The target is an Immunity protein 63 domain-containing protein from Hymenobacter.

Target sequence: MESVMLVSERGDLLAHFQLLIQQKLSDTDVTIQIESGDFVTERGSRTRIYFRYDGSIEDVGWDEMELEFIRHYYSTEPHVYSLNYRGIEFVKEVLTLIANSSEYLIDNDCGTLLPGDEFVQKMQQNPTWYWFDDL

Starting nanobody, numbered sequentially along the chain: QVQLQESGGGLVQAGGSLRLSCAASGSIDISYAMGWYRQAPGKEREQVAGIVGGVVTYYADSVKGRFTISRDNDTVYLQMNSLKPEDTAVYYCAAQRLGGRRGGERPGYWGQGTQVTVSS

This is the structural model for those sequences.
């Protein structure tokens, strides 16, 4: 299972993400299963994303350089969500749906941390970008 | 191999303007955090401005309203207006990747520096 971290000034986004996925991907093999306030979305039998609210940026394992950037990017205390995934193309599609905005920061855990709209733009301009090649 | 090359420094009278450029080579792309730092004689190096992607992330209080960082792909600029003798320093461009890296190092890169001298 691989991870993406999503940062926002809002701490109540899990239900919002569930609703967006249900509304925009409901005509596919996409399913949603609630787990103790978290949720899992799957497409078919081989791809899945586990969404978790992680709370504070202090608890995610970023070093001081990342933390300094995140603190300066936001004016109020930011909140972290983790997307633990199998299937890179599915998580790219979901990020394009839910996180294509400057209100988010996206960290793909492969050396790219960008505002959400810029992260999505990078994916669209580089459709063959395979994140693990950056490691 | 990443290399950073500053240009645009020089001697200028107080109240004048300079524009610094930082050309990046190699594998630098939009995912690198880039910035300008300066070091005056006898002082510690300080960050002047920073940019991640196309988003400005930092200005030192001493330069707010006078300096503007900007980026065009892998070239970063520092427009310096209303220069003061206190701005006299060697200015360095720097680049570093941000974001988690499983099992990898996070190398930072520095240019050689360009001298800015502001006469009164």
């Amino acid at each position: 299972m691989e991870s993406v971290m999503l940062v926002s000034e809002r701490g109540d986004l899990l239900a919002h993400f569930q609703l967006l996925i249900q509304q925009k991907l409901s005509d596919t093999d996409v399913t949603i299963q609630i787990e103790s306030g978290d949720f899992v979305t799957e497409r078919g039998s081989r791809t899945r994303i586990y969404f978790r609210y992680d709370g504070s940026i202090e608890d995610v394992g970023w070093d001081e350089m990342e933390l300094e950037f995140i603190r300066h990017y936001y004016s109020t205390e930011p909140h972290v969500y983790s997307l633990n995934y199998r299937g890179i193309e599915f998580v790219k599609e979901v990020l394009t749906l839910i996180a294509n905005s400057s209100e988010y920061l996206i960290d793909n855990d492969c050396g790219t941390l960008l505002p959400g709209d810029e992260f999505v733009q990078k994916m669209q301009q580089n459709p063959t970008w395979y994140w693990f090649d950056d490691l | 191999q990443v290399q950073l090359q500053e240009s645009g420094g020089g001697l200028v009278q107080a109240g004048g303007s300079l524009r610094l450029s930082c050309a990046a080579s190699g594998s630098i792309d939009i995912s690198y955090a880039m910035g300008w730092y300066r070091q005056a004689p006898g002082k510690e190096r300080e960050q002047v401005a920073g940019i991640v992607g196309g988003v400005v992330t930092y200005y030192a209080d001493s330069v707010k309203g006078r300096f503007t960082i900007s980026r065009d792909n892998d070239t970063v600029y520092l427009q310096m207006n209303s220069l003061k003798p206190e701005d006299t320093a060697v200015y360095y461009c720097a680049a570093q990747r941000l974001g988690g890296r499983r099992g990898g190092e996070r190398p930072g890169y520095w240019g050689q520096g360009t001298q800015v001298t502001v006469s009164s």

Every structure and binding effect here is a computed estimate that only experiments could confirm.

## Step 1: Q96H and G99E

With Q96H and G99E in the binder's CDR3, predicted binding drops. Neither the start nor this variant has a reliable placement on the target, so contacts cannot tell us why. The start remains our working design.

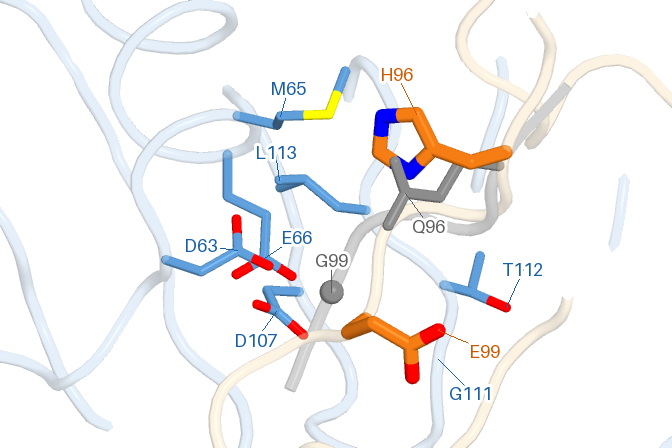
G99E and Q96H near target E66, D107 and L113, with old side chains gray, new ones orange and target residues blue. Throughout, dashed lines are the polar contacts of just the one model drawn; the text counts only contacts that most of the models share.

## Step 2: V55Y and L98P

Here V55Y in CDR2 and L98P in CDR3 lower predicted binding. One adds an aromatic ring and the other restricts the backbone, but the placement stays uncertain, and we keep neither.

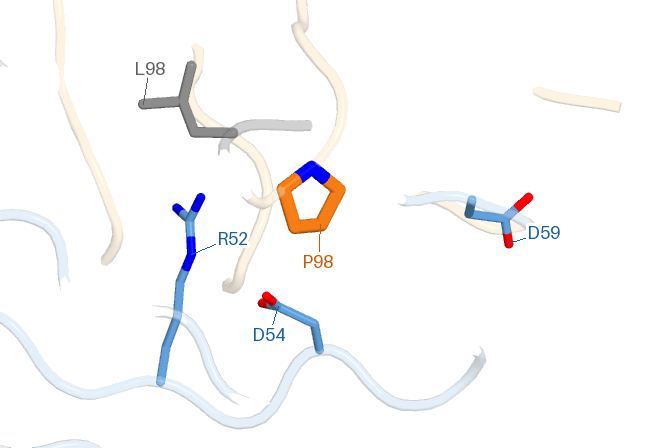
L98P, with the binders superimposed, near target R52, D54 and D59.

## Step 3: L98D and R102S

In this binder, L98D and R102S reduce expected binding. CDR3 loses a hydrophobic side chain and becomes more negative. With no dependable contacts to explain the result, we drop the pair.

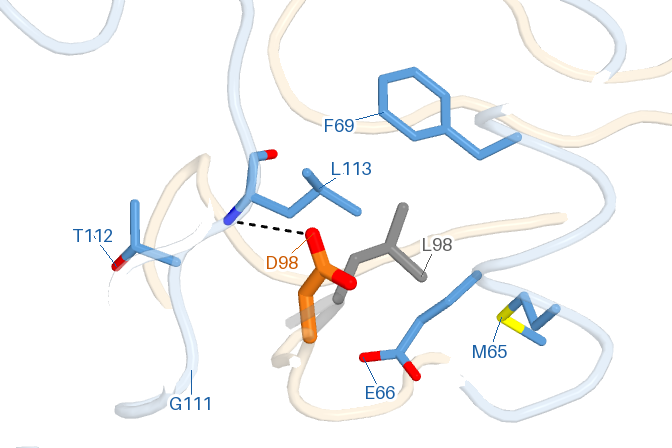
L98D near target M65, E66, F69 and L113.

## Step 4: Y58D

Consider Y58D, which tends to worsen predicted binding. A CDR2 aromatic becomes a small acid, though we still have no trustworthy interface to interpret. The tyrosine stays.

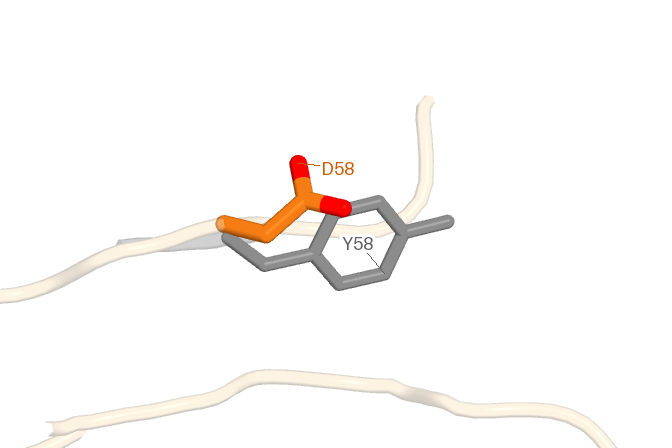
Y58D, with the binders superimposed and no target residue close enough to draw.

## Step 5: V52I and Q96E

Applied to the working design, V52I and Q96E are predicted to disfavor binding. CDR2 gains a little bulk and CDR3 an acid, but the geometry remains unresolved, and both are set aside.

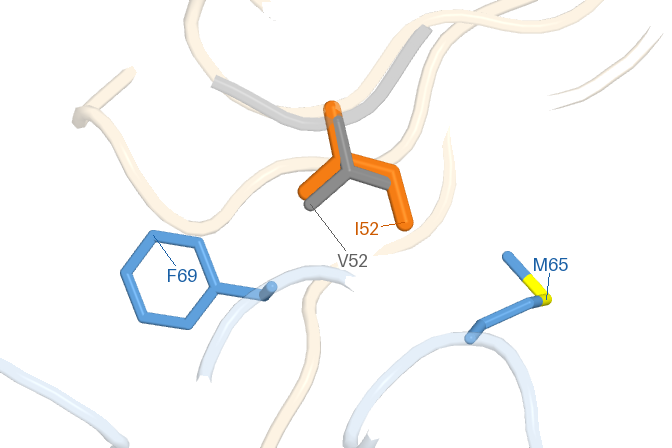
V52I, with the binders superimposed, near target M65 and F69.

## Step 6: I30V and G100R

Given I30V in CDR1 and G100R in CDR3, computed binding stays about level. A shorter hydrophobic side chain and an added positive charge leave the placement unsettled, so we continue from the start.

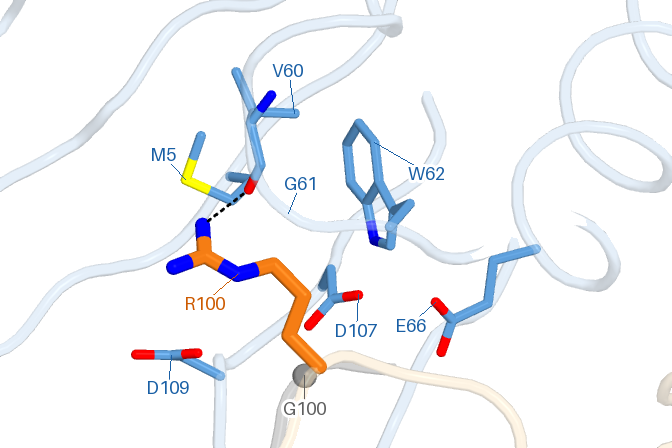
G100R near target W62, E66, D107 and D109.

## Step 7: L98T and G99L

Here L98T and G99L lower modelled binding. The pair effectively moves a leucine one place along CDR3, again without yielding contacts we can trust. We discard it.

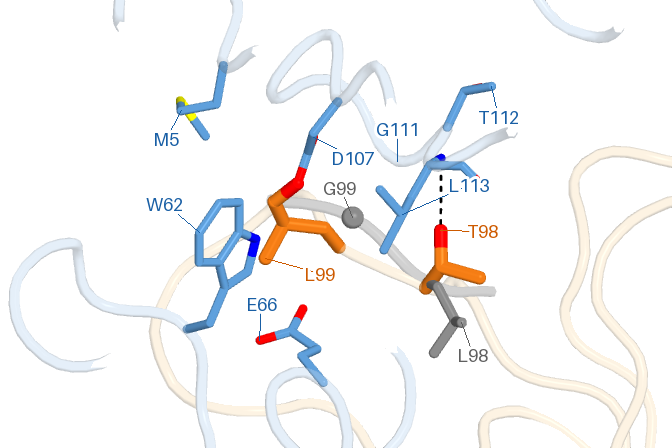
L98T and G99L near target W62, E66, D107 and L113.

## Step 8: G100L and G104R

In this binder, G100L and G104R boost predicted binding, and we now have an interface to read. The binder's L100 lies against target G61, W62, D107 and D109, while its backbone hydrogen bonds to D107 and to the backbone of C110 and G111. The binder's R104 rests against target L135.

Leucine offers a nonpolar surface that suits the tryptophan, and replacing two glycines may also steady the loop. We cannot divide the credit, and both changes enter the working design.

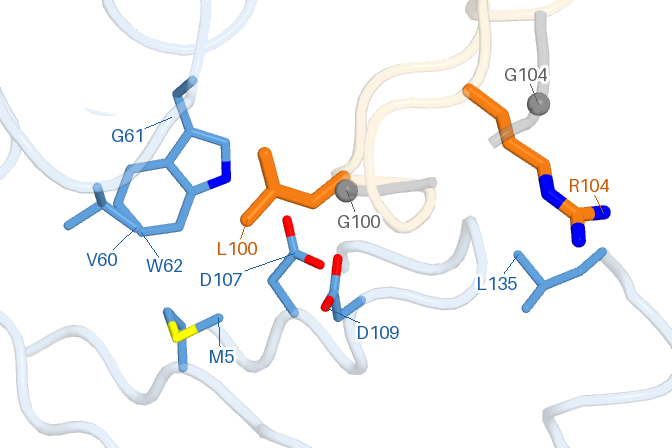
G100L and G104R near target G61, W62, D107, D109 and L135.

## Step 9: L100P and R106S

Consider L100P with R106S, a pair that tends to worsen predicted binding sharply. The placement becomes uncertain again. Proline lacks the backbone NH that leucine can donate, and serine cannot replace the salt bridges from binder R106 to target D63 and E66. Either loss could matter, so we retain L100 and R106.

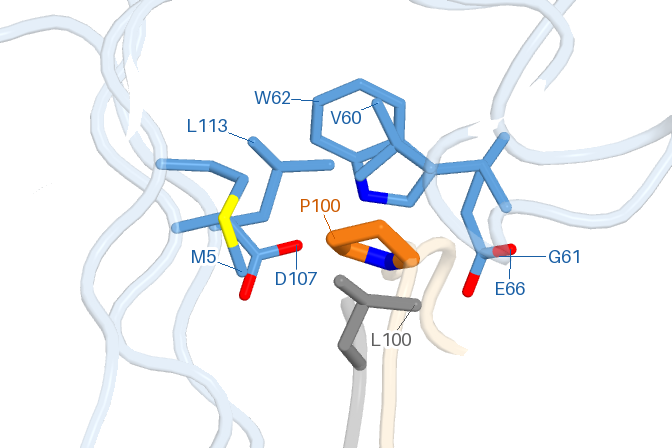
L100P, with the binders superimposed, near target G61, W62 and D107.

## Step 10: I30T and R97V

Applied to the working design, I30T and R97V favor binding in the prediction. The binder's R97 donated a hydrogen bond to the backbone of target G111, but sat close to target K122, another positive charge. V97 simply packs against G111, plausibly relieving that repulsion.

CDR1 also shifts. Where I30 lay against target F69, Y73 and P115, T30 only grazes L114. Binder S31 moves from target F69 and L113 to L114, and binder V55 leaves target H72. Meanwhile, binder D29 gains a salt bridge to K122, and the backbone of binder G54 a hydrogen bond to target E118. With so much moving, neither change gets sole credit, and we carry both forward.

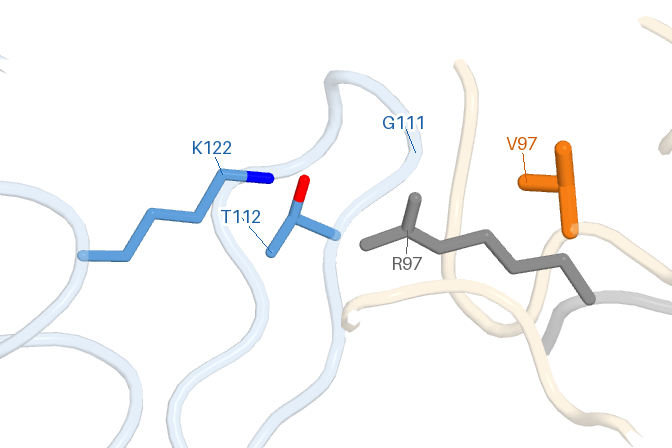
R97V near target G111, T112 and K122.

## Step 11: G99E and L100T

With G99E and L100T, expected binding drops steeply, and no reliable placement remains. The backbone of binder G99 was hydrogen bonded to target E66, so a glutamate here probably puts acid beside acid. Threonine also offers target W62 less nonpolar surface than leucine did. We keep neither change.

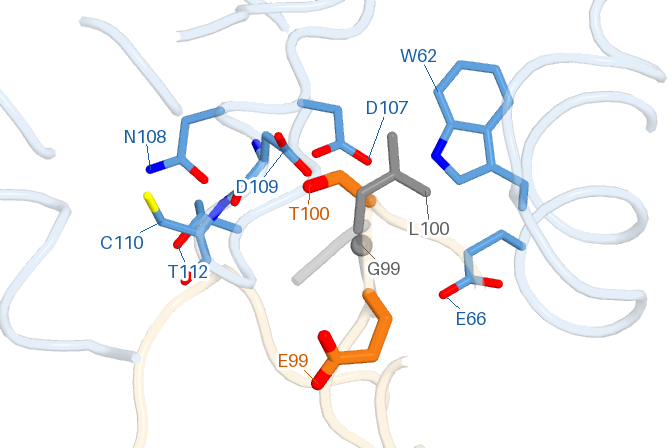
L100T and G99E, with the binders superimposed, near target W62, E66, D107 and D109.

## Step 12: S31A and R104L

Here S31A and R104L greatly lower predicted binding and unsettle the placement. Binder S31 sat against target T112 and L114, and binder R104 against target L135. Losing a hydroxyl, or a positive charge near an acidic surface, might hurt, but those packing contacts alone do not explain so large a fall. The working design stands.

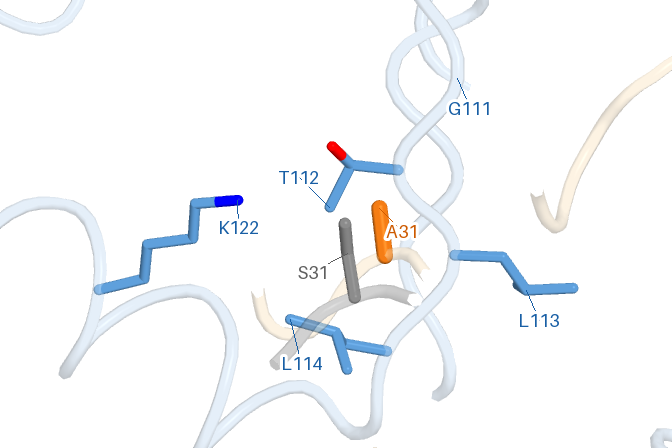
S31A, with the binders superimposed, near target T112, L114 and K122.

## Step 13: S31L and G99I

In this binder, S31L and G99I severely reduce computed binding, leaving no dependable interface. Leucine may crowd the spot where serine met target T112 and L114, and isoleucine may disturb the backbone bond to target E66. Glutamate, leucine and isoleucine at binder position 99 have all appeared in poorer variants. That suggests a need for glycine's small size or flexibility, although each came with a second change. We retain S31 and G99.

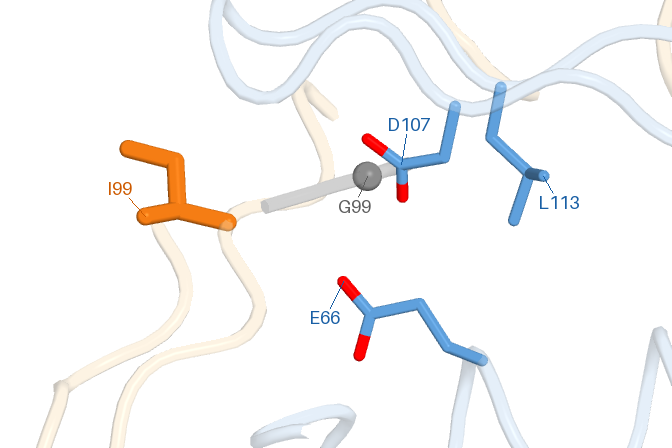
G99I, with the binders superimposed, near target E66, D107 and L113.

## Step 14: V97S and L98F

Consider V97S with L98F, which tends to improve predicted binding by a wide margin. Binder F98 keeps the leucine's partners, target M65, E66, F69 and L113, along with the backbone hydrogen bond to L113. Its larger ring may fill this mostly hydrophobic patch better.

Binder S97 only brushes target G111, where valine packed. Elsewhere, binder R106 gains packing against target D63, and binder V55 loses touch with target Y73. The ring is an appealing explanation, but it is not tested alone. Both changes join the working design.

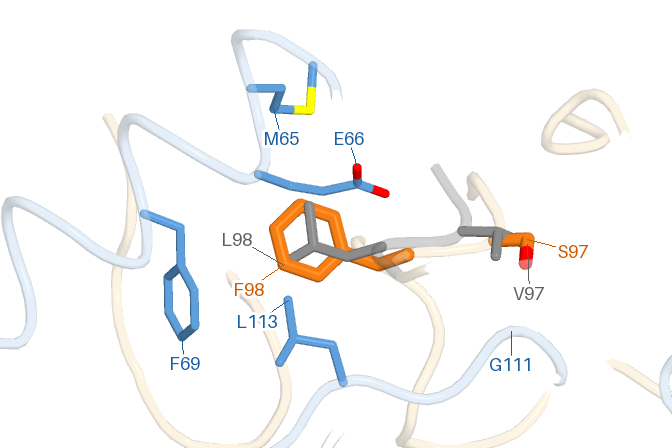
L98F and V97S near target M65, E66, F69, G111 and L113.

## Step 15: T30I

Applied to the working design, T30I is predicted to favor binding. Threonine made only glancing contact with target L114, whereas isoleucine packs against it, a natural hydrophobic pairing. This change comes alone, so the gain is its own, and we keep it. It also restores the starting residue, which suggests that the gain in step 10 owed more to R97V.

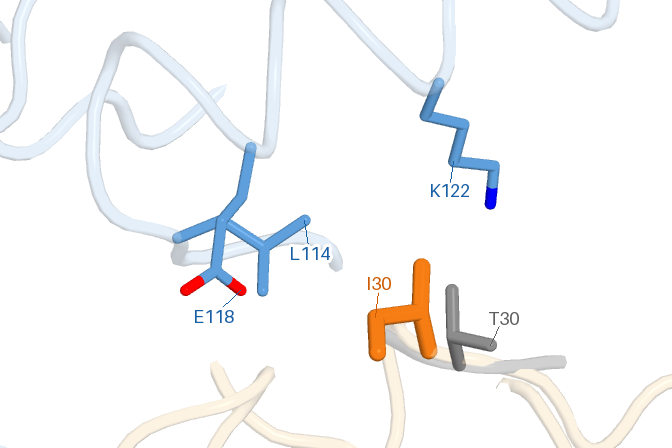
T30I near target L114, E118 and K122.

## What this target wants

The best design overall carries R97S, L98F, G100L and G104R. It has a confidently modelled interface and far better predicted binding than the start.

Final sequence: QVQLQESGGGLVQAGGSLRLSCAASGSIDISYAMGWYRQAPGKEREQVAGIVGGVVTYYADSVKGRFTISRDNDTVYLQMNSLKPEDTAVYYCAAQSFGLRRGRERPGYWGQGTQVTVSS

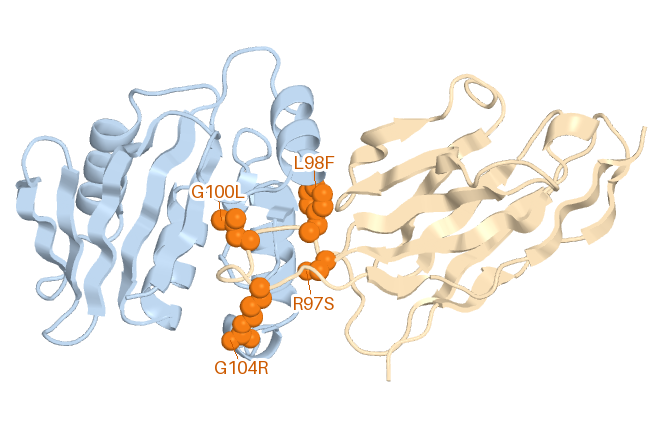
The final complex, with the target pale blue, the binder pale orange and side chains that differ from the start as orange spheres.

The predictions favor an interface led by CDR3, with two hydrophobic anchors around a glycine. An aromatic at binder position 98 covers target M65, F69 and L113, a leucine at 100 meets target W62, and all three residues make backbone hydrogen bonds.

Arginines suit the surrounding acidic surface. Binder R102 pairs with target E2, and R106 with target D63 and E66, while R101, R102 and R104 lie against target L135. Near target K122, however, the predictions favor an uncharged residue at binder position 97 and an acid at 29.

CDR1 also supplies a hydrophobic I30 for target L114 and a small, polar S31 that hydrogen bonds to target T112 and K122. In CDR2, V52, V55 and T57 pack against target F69.

The predictions argue against side chains at binder position 99, proline or threonine at 100, nonpolar replacements at 31 and removal of the arginines at 104 and 106. Each of those cautions rests on paired changes, so the individual culprits remain uncertain.